The starting design is an antibody Fv that rests on the loops and neighbouring strands of the bacteriophage SPP1 head-tail adaptor, here from an uncultured Caudovirales phage. Every structure and binding outcome below is computed, not measured.

Target: MRPVSIGVEPTAATLTTVYTVPTGYYAKMNLMYIHNAGSGSKYITVQWIDTSASATHDILNQYSMNAKTYLQFNGGAYIVLEEGDQIKIETESGSVFTFLATFEETGLTRQ

Starting design: VH: EVQLQESGPSLVKPSQTLSLTCSVTGDPNKIKSLSWIRKFPGNKLEYMGYIIDSGRTRYHPSLKSRISITRDTSKNQYYLQLNSVTTEDTATYYCASPLKGVWGAGTTVTVSS VL: DIVLTQSPATLSVTPGDSVSLSCRASQSVRTELHWYQQKSHESPRLLIKYISTLVSGIPSRFSGSGSGTDFTLSINSVETEDFGMYFCQQDLTSPITFGGGTKLEIK

Modelled complex:
């Protein structure tokens, strides 16, 4: 298995794919860290795209965050993502966010 | 070490089913997944699909309605079936474990009436 | 689908020259980019996996670099045995795709 970190400052008001589970792997998302670096309260949506079920699940749906605050998901639980699943985010117009996440990818074909 | 070898017909008529076998020799435990890849005239490569140890398959979307990849672990063989072939399926077919660097020699299949 | 565009289509060189082959992806493939060589009447041969990891048994004159969408295969001091086709391949997302290839030929 291999650790992966992603970090992005997304373009506001734009649905952005920030992570895709590679072909031949599954992944555990074990950290999500979100910072509103802006000067006002702005919202963020975080989605898990469940490719095998052709479904979209909101991890956060237009969740409002005060200026300069953060949200961290780092408990003992994790989200299991299957091959081809994605994490997408969309932030409010005029916002400045930082989104960080870590994953553990386990290969089905890697020996 | 492990070796792969394709076998099957070199000529298939349109609308028929193309059936190929990939035989594994040497240490079969070195193969955790088996892929079928084809090369068209003009040197274009297409990744057709793969099968992993659990039996799960993934197929190229354009082939999904007519492709089947299977295996027989007791014989150390993998199989490709491609239904309803046309002349556009004329290609050299490879079985491979690509990231292990193991490829069969390839078998050229012509689809012609 | 992720499209891999290889350039140039043909590269004519003299043995001893150093060359670079380009592969551009239509969207990020992260590190899931691999390089193959295929000579006439032979099976593809894996050269480099995951951008830059040289496969055991491949000469050290081969190297890979790049990130995200732009990737390069380099051959330092081309030998006569290196002439043939070169393909990049991504396996980040289905369908797994190959580039159109670069033909390396003797000048």
């Amino acid at each position: 298995m291999r650790p992966v970190s992603i970090g992005v400052e997304p373009t506001a008001a734009t649905l952005t794919t920030v992570y895709t589970v590679p072909t031949g792997y599954y992944a555990k998302m074990n950290l999500m860290y979100i910072h509103n670096a802006g000067s006002g309260s702005k919202y963020i949506t975080v989605q898990w795209i469940d490719t095998s079920a052709s479904a979209t699940h909101d991890i956060l749906n237009q969740y409002s965050m005060n200026a300069k605050t953060y949200l961290q998901f780092n408990g003992g639980a994790y989200i299991v993502l299957e091959e081809g699943d994605q994490i997408k985010i969309e932030t409010e117009s005029g916002s400045v966010f930082t989104f960080l996440a870590t994953f553990e990818e386990t290969g089905l074909t890697r020996q | 070490e492990v070796q792969l070898q394709e076998s099957g017909p070199s000529l298939v008529k349109p609308s028929q089913t193309l059936s190929l076998t990939c035989s594994v020799t040497g240490d079969p435990n070195k193969i955790k997944s088996l892929s079928w890849i084809r090369k068209f005239p003009g040197n274009k490569l297409e990744y057709m699909g793969y099968i992993i140890d659990s039996g799960r398959t993934r197929y190229h979307p354009s082939l999904k309605s007519r492709i089947s990849i299977t295996r027989d672990t007791s014989k150390n063989q993998y199989y490709l079936q491609l239904n309803s072939v046309t002349t556009e399926d004329t290609a050299t077919y490879y079985c491979a474990s690509p990231l292990k660097g193991v490829w069969g020699a390839g078998t050229t299949v012509t689809v012609s009436s | 689908d992720i499209v891999l565009t290889q350039s140039p289509a043909t590269l004519s060189v003299t043995p001893g020259d150093s060359v670079s082959l380009s592969c551009r992806a239509s969207q990020s493939v992260r590190t899931e980019l691999h390089w193959y060589q295929q000579k006439s009447h032979e099976s593809p041969r894996l050269l480099i996996k995951y951008i830059s990891t040289l496969v055991s048994g491949i000469p050290s004159r081969f190297s890979g670099s790049g990130s995200g969408t732009d990737f390069t295969l380099s051959i330092n001091s081309v030998e006569t045995e290196d002439f043939g086709m070169y393909f990049c391949q991504q396996d980040l997302t289905s369908p797994i795709t190959f580039g159109g290839g670069t033909k390396l030929e003797i000048k």

Binder residues are marked heavy or light and numbered sequentially along each chain, not by an antibody scheme. Light Asp91, Leu92 and Ile96 gather around target Thr23, while heavy Tyr50 and Arg58 hold target Glu83. Light Arg30 pairs with target Glu105, and light Glu32 with target Arg2.

## Variant 1

Does a variant with heavy R58E, heavy K100E and light D91T gain or lose affinity? It is predicted to lose affinity. No reliable placement emerges, but reversing the charge of heavy Arg58 plausibly turns its attraction to target Glu83 into repulsion.

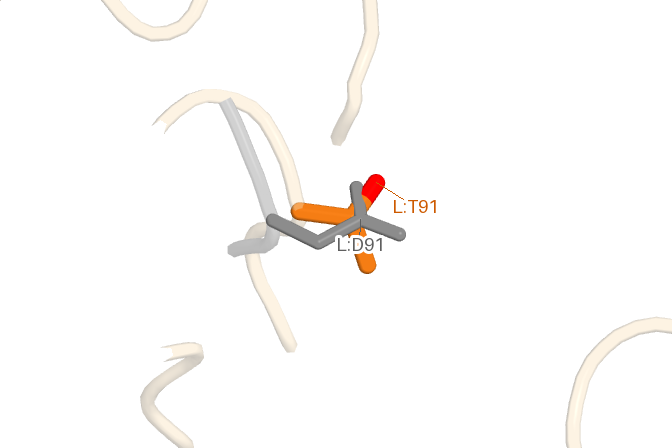
Light D91T, with the old side chain gray and the new orange; target residues, blue elsewhere, are too distant to appear. These views use one predicted model apiece and draw its polar contacts as dashes; the description keeps to bonds found in a majority of the models.

## Variant 2

What effect should heavy Y50K and K100S with light E32W and Y50W have? They are expected to diminish binding. The complex is uncertain, though the replaced side chains include the polar partners of target Glu83, Arg2 and Tyr25.

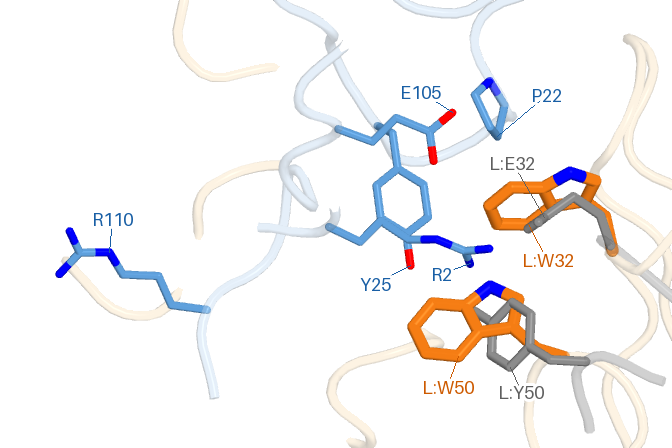
Light E32W and Y50W near target Arg2, Pro22 and Tyr25.

## Variant 3

Should we expect heavy R58Y with light L92V and I96A to boost binding? No, expect a decline. Tyrosine cannot keep the salt bridge to target Glu83, and the smaller side chains may cover target Pro22 and Thr23 poorly. No dependable structure confirms this.

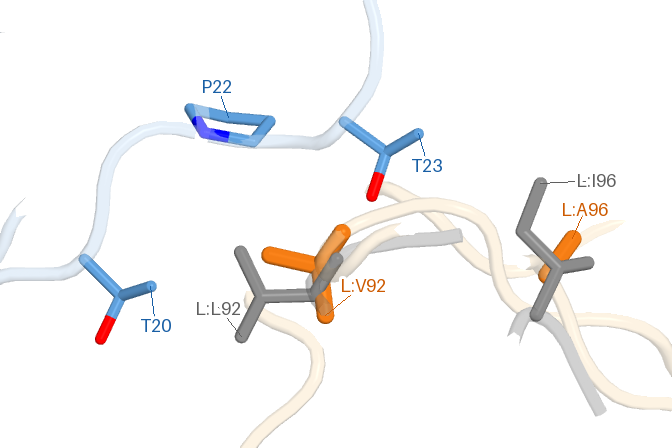
Light L92V and I96A, laid onto the earlier pose, beside target Thr20, Pro22 and Thr23.

## Variant 4

What happens to affinity with heavy K32D, Y50L and R58N? Predicted affinity falls. The binder's position is unresolved, but losing both partners of target Glu83 is a likely cause.

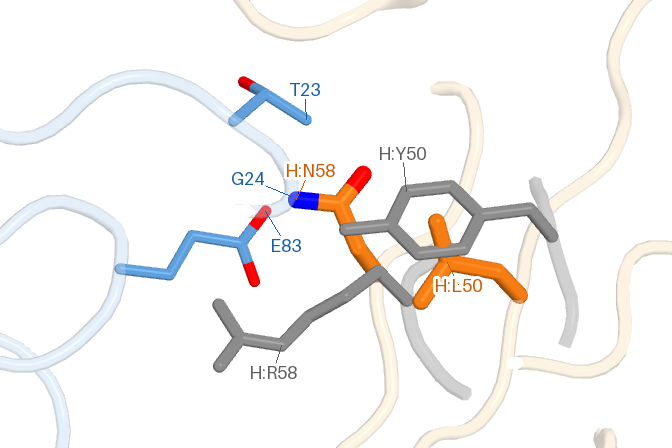
Heavy Y50L and R58N near target Thr23, Gly24 and Glu83.

## Variant 5

Is light E32L likely to enhance or reduce affinity? It is expected to reduce it, and the docking is uncertain. Leucine gives up glutamate's salt bridge to target Arg2 and presumably offers too little in return.

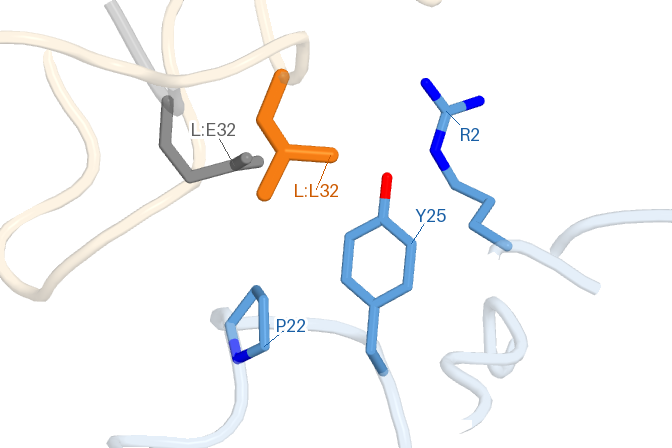
Light E32L beside target Arg2, Pro22 and Tyr25.

## Variant 6

Is heavy S33Q and S54N with light E32F and T93V an improvement or a regression? A predicted regression. The mutations replace residues touching target Thr109, Arg2 and Pro22, but without a trustworthy structure or separate tests, none can be blamed alone.

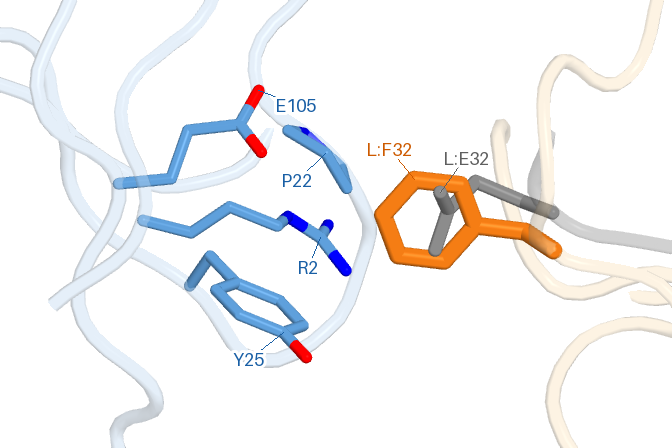
Light E32F near target Arg2, Pro22, Tyr25 and Glu105.

## Variant 7

Do we gain or lose affinity with heavy Y50G and R56G plus light E32D and Y50L? The modelled variant loses affinity and finds no settled placement. Removing both tyrosines sacrifices hydrogen bonds to target Glu83 and Tyr25, which may contribute.

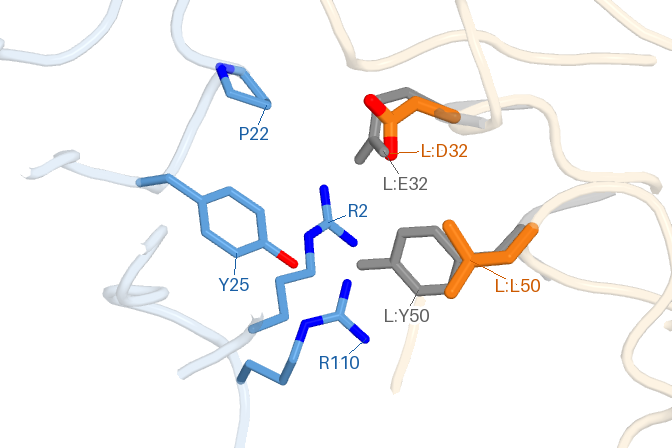
Light E32D and Y50L, superimposed on the earlier pose, near target Arg2, Tyr25 and Arg110.

## Variant 8

In short, what should heavy K32H with light T31Y and E32L do? They are expected to weaken binding. The geometry is again unclear. The first two positions had little or no target contact, and their mutations do not rescue light E32L.

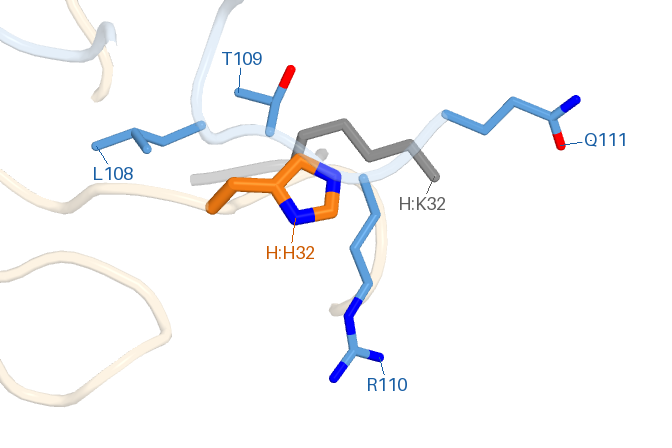
Heavy K32H beside target Leu108 through Gln111.

## Variant 9

Should we expect a boost from heavy S33M, I52R and P98L with light L92Y? Yes, a boost is predicted, and this variant replaces the starting design as the running best.

Light Tyr92 keeps leucine's contacts with target Pro22 and Thr23, while its longer, hydroxyl-tipped side chain also lies against target Thr20 and hydrogen-bonds to its backbone. Heavy Arg52 retains contact with target Leu108, which heavy Met33 only grazes. Heavy Leu98 makes a backbone hydrogen bond to target Arg110, where proline had no steady contact, perhaps because the loop is now freer.

Elsewhere, heavy Leu99 engages target Leu108 and Gln111, and light His34 bonds to target Arg110, although light Arg30 and Glu32 slip off target Pro22. The gain may reflect a fuller grip on the target's tail, but no single mutation can take credit.

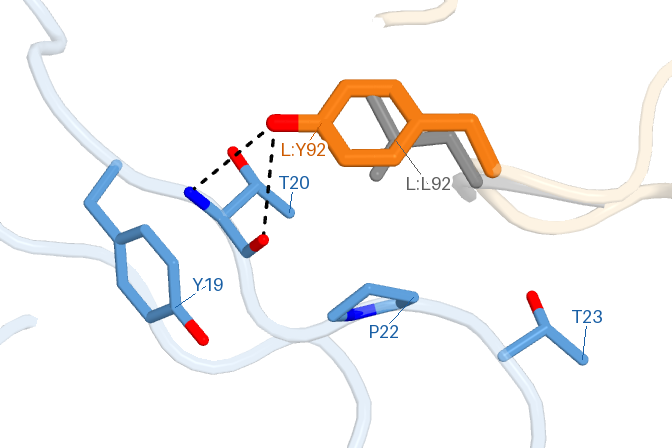
Light L92Y beside target Tyr19, Thr20, Pro22 and Thr23.

## Variant 10

What happens when light D91N is introduced? Computed affinity falls sharply, with no credible docking. In the running best, light Asp91 forms a salt bridge with target Arg110. Asparagine has nearly the same shape, so the missing charge is the probable cause.

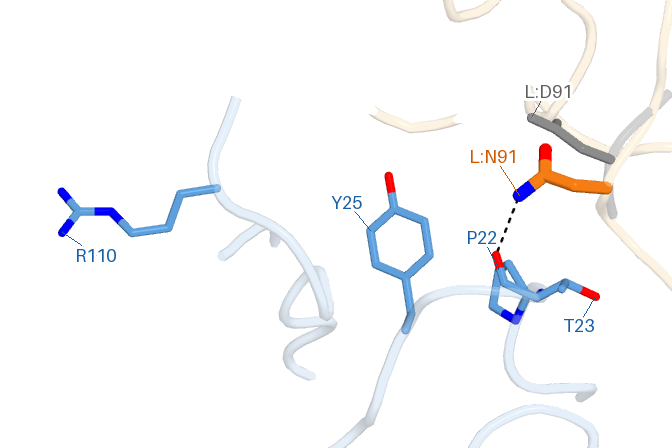
Light D91N near target Thr23, Tyr25 and Arg110.

## Variant 11

Is light E32F by itself enhancing or reducing? It is expected to enhance affinity, and it joins the running best. The salt bridge to target Arg2 goes, but the ring settles against target Pro22 and Tyr25, both good partners for an aromatic. This mutation also appeared in losing variant 6, so its companions or background apparently matter.

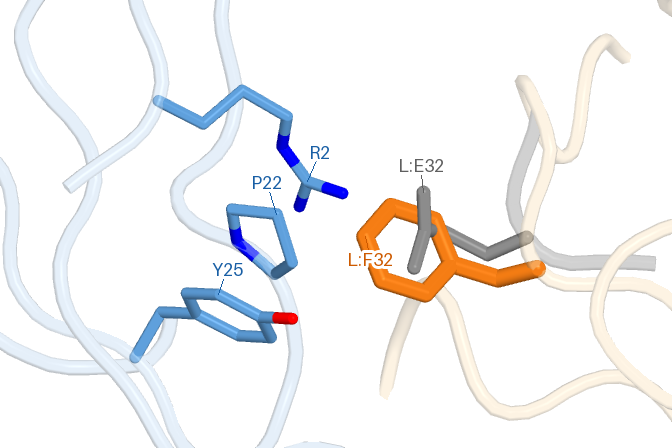
Light E32F beside target Arg2, Pro22 and Tyr25.

## Variant 12

Is heavy R52D an improvement or a regression over the running best? A regression is predicted. Arginine's long chain rests on target Leu108, whereas the short aspartate holds no lasting contact. Heavy Arg58 also loses its hydrogen bond to the backbone of target Glu83, and light Thr93 leaves target Thr20.

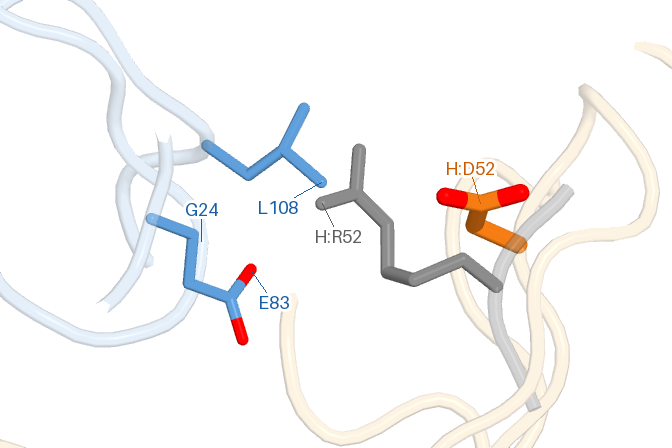
Heavy R52D near target Gly24, Glu83 and Leu108.

## Variant 13

Does combining heavy N29V and R52E with light T31E and S94Q gain or lose affinity? It loses predicted affinity. Light Glu31 gains a salt bridge to target Arg2, light Gln94 bonds to target Glu83 instead of Thr23, and heavy position 29 stays uninvolved. Heavy Glu52, however, trades target Leu108 for Thr109 and brings negative charge near target Glu83. That repulsion, with lost contacts from heavy Lys32, Arg58 and Leu98, may outweigh the gains.

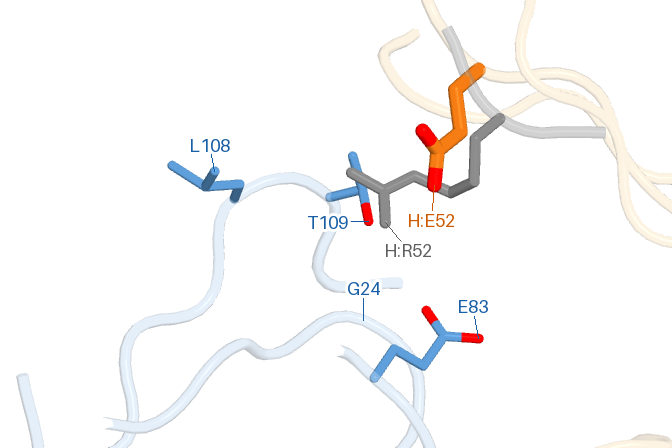
Heavy R52E near target Glu83, Leu108 and Thr109.

## Variant 14

What is the likely effect of light T31E, T93I and I96L? They are expected to enhance binding, and all are carried forward. Light Glu31 pairs with target Arg2, which lost its salt bridge in variant 11. Light Ile93 keeps the contact with target Thr20, and light Leu96 presses against target Thr23, which isoleucine only brushed. Charge pairing and a closer fit may both help.

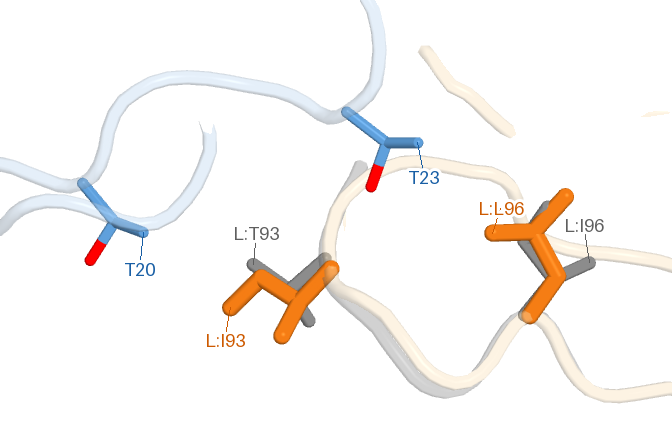
Light T93I and I96L beside target Thr20 and Thr23.

## Variant 15

Should heavy M33E and R52I with light R30K boost binding? No, expect a steep decline. Heavy Glu33 picks up target Leu108 as heavy Ile52 lets go, and light Lys30 merely skims target Glu105, without arginine's salt bridge. Heavy Tyr50 also leaves target Thr23, and light Tyr92 loses its bond to target Thr20.

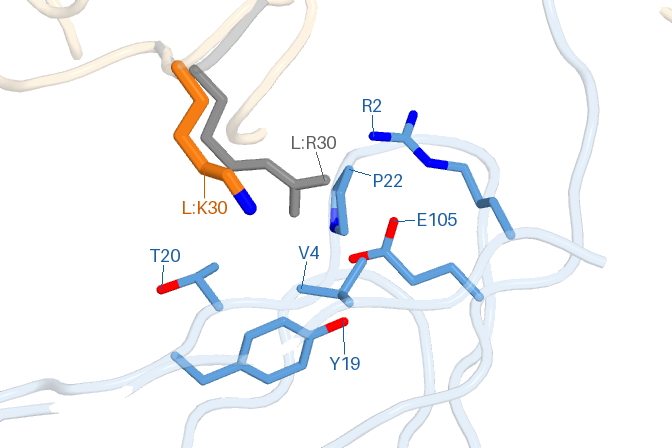
Light R30K near target Arg2, Val4 and Glu105.

## Variant 16

What happens with light R30K alone? Modelled affinity falls steeply. The salt bridge to target Glu105 disappears, while the positive charge stays near target Arg2. Lysine probably lacks the reach and forked hydrogen bonding that this pairing needs, so conserving charge is not enough.

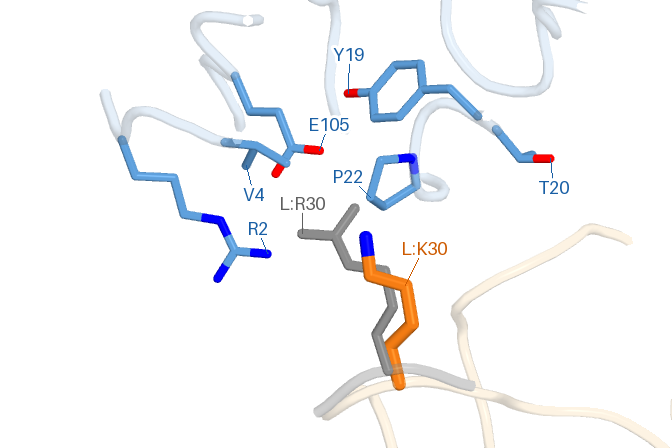
Light R30K with target Arg2, Tyr19 and Glu105.

## Variant 17

Are light R30Y, E31Y, K49D and L96T together enhancing or reducing? They are expected to reduce affinity greatly. No reliable complex is available, but the tyrosines cannot keep the salt bridges to target Glu105 and Arg2. Also replaced are light Lys49, a framework residue holding target Arg110 and Gln111, and the leucine against target Thr23.

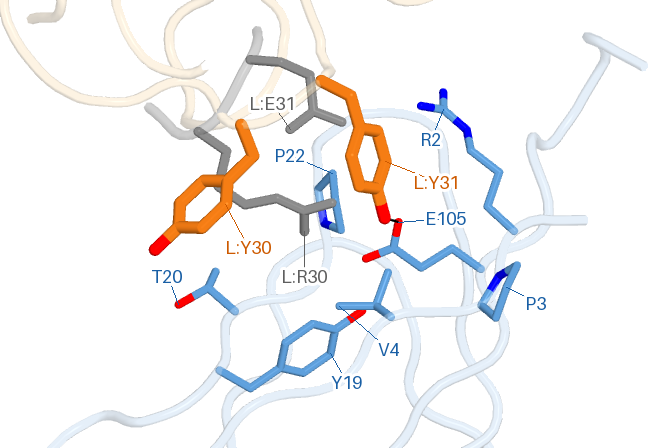
Light R30Y and E31Y near target Arg2, Val4 and Glu105.

## Variant 18

Is light F32L an improvement or a regression? A computed regression. Leucine still meets target Pro22 but misses target Tyr25, and added contact between light Tyr92 and target Thr20 does not compensate. The broad ring seems to matter beyond simple hydrophobicity.

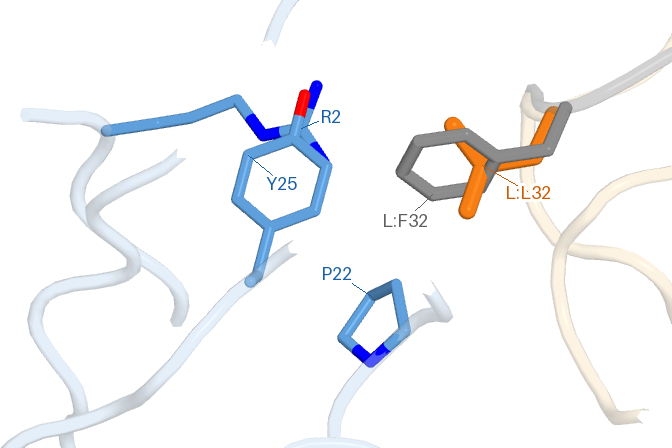
Light F32L beside target Arg2, Pro22 and Tyr25.

## What this target wants

The overall best is variant 14, predicted to bind far better than the start, through a confidently modelled interface. It carries heavy S33M, I52R and P98L with light T31E, E32F, L92Y, T93I and I96L.

Final design: VH: EVQLQESGPSLVKPSQTLSLTCSVTGDPNKIKMLSWIRKFPGNKLEYMGYIRDSGRTRYHPSLKSRISITRDTSKNQYYLQLNSVTTEDTATYYCASLLKGVWGAGTTVTVSS VL: DIVLTQSPATLSVTPGDSVSLSCRASQSVREFLHWYQQKSHESPRLLIKYISTLVSGIPSRFSGSGSGTDFTLSINSVETEDFGMYFCQQDYISPLTFGGGTKLEIK

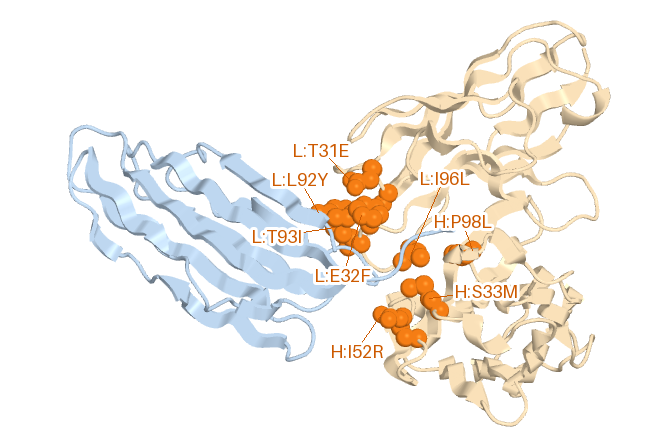
The final complex, with the target pale blue, the binder pale orange and side chains that differ from the start as orange spheres.

The predictions favor precise charge pairs: light Arg30 for target Glu105, light Asp91 for target Arg110 and, on evidence from combined mutations only, light Glu31 for target Arg2 and heavy Arg58 for target Glu83.

Along target Thr20 to Tyr25, they favor aromatic and hydrophobic cover, most clearly light Phe32, accompanied by light Tyr92, Ile93 and Leu96 and heavy Tyr50. At the target's tail, they favor the long heavy Arg52 against target Leu108, with backbone hydrogen bonds from heavy Leu98 and Leu99.

They disfavor acids at heavy position 52, leucine at light position 32, and the seemingly conservative light R30K and D91N, each of which gives up a salt bridge.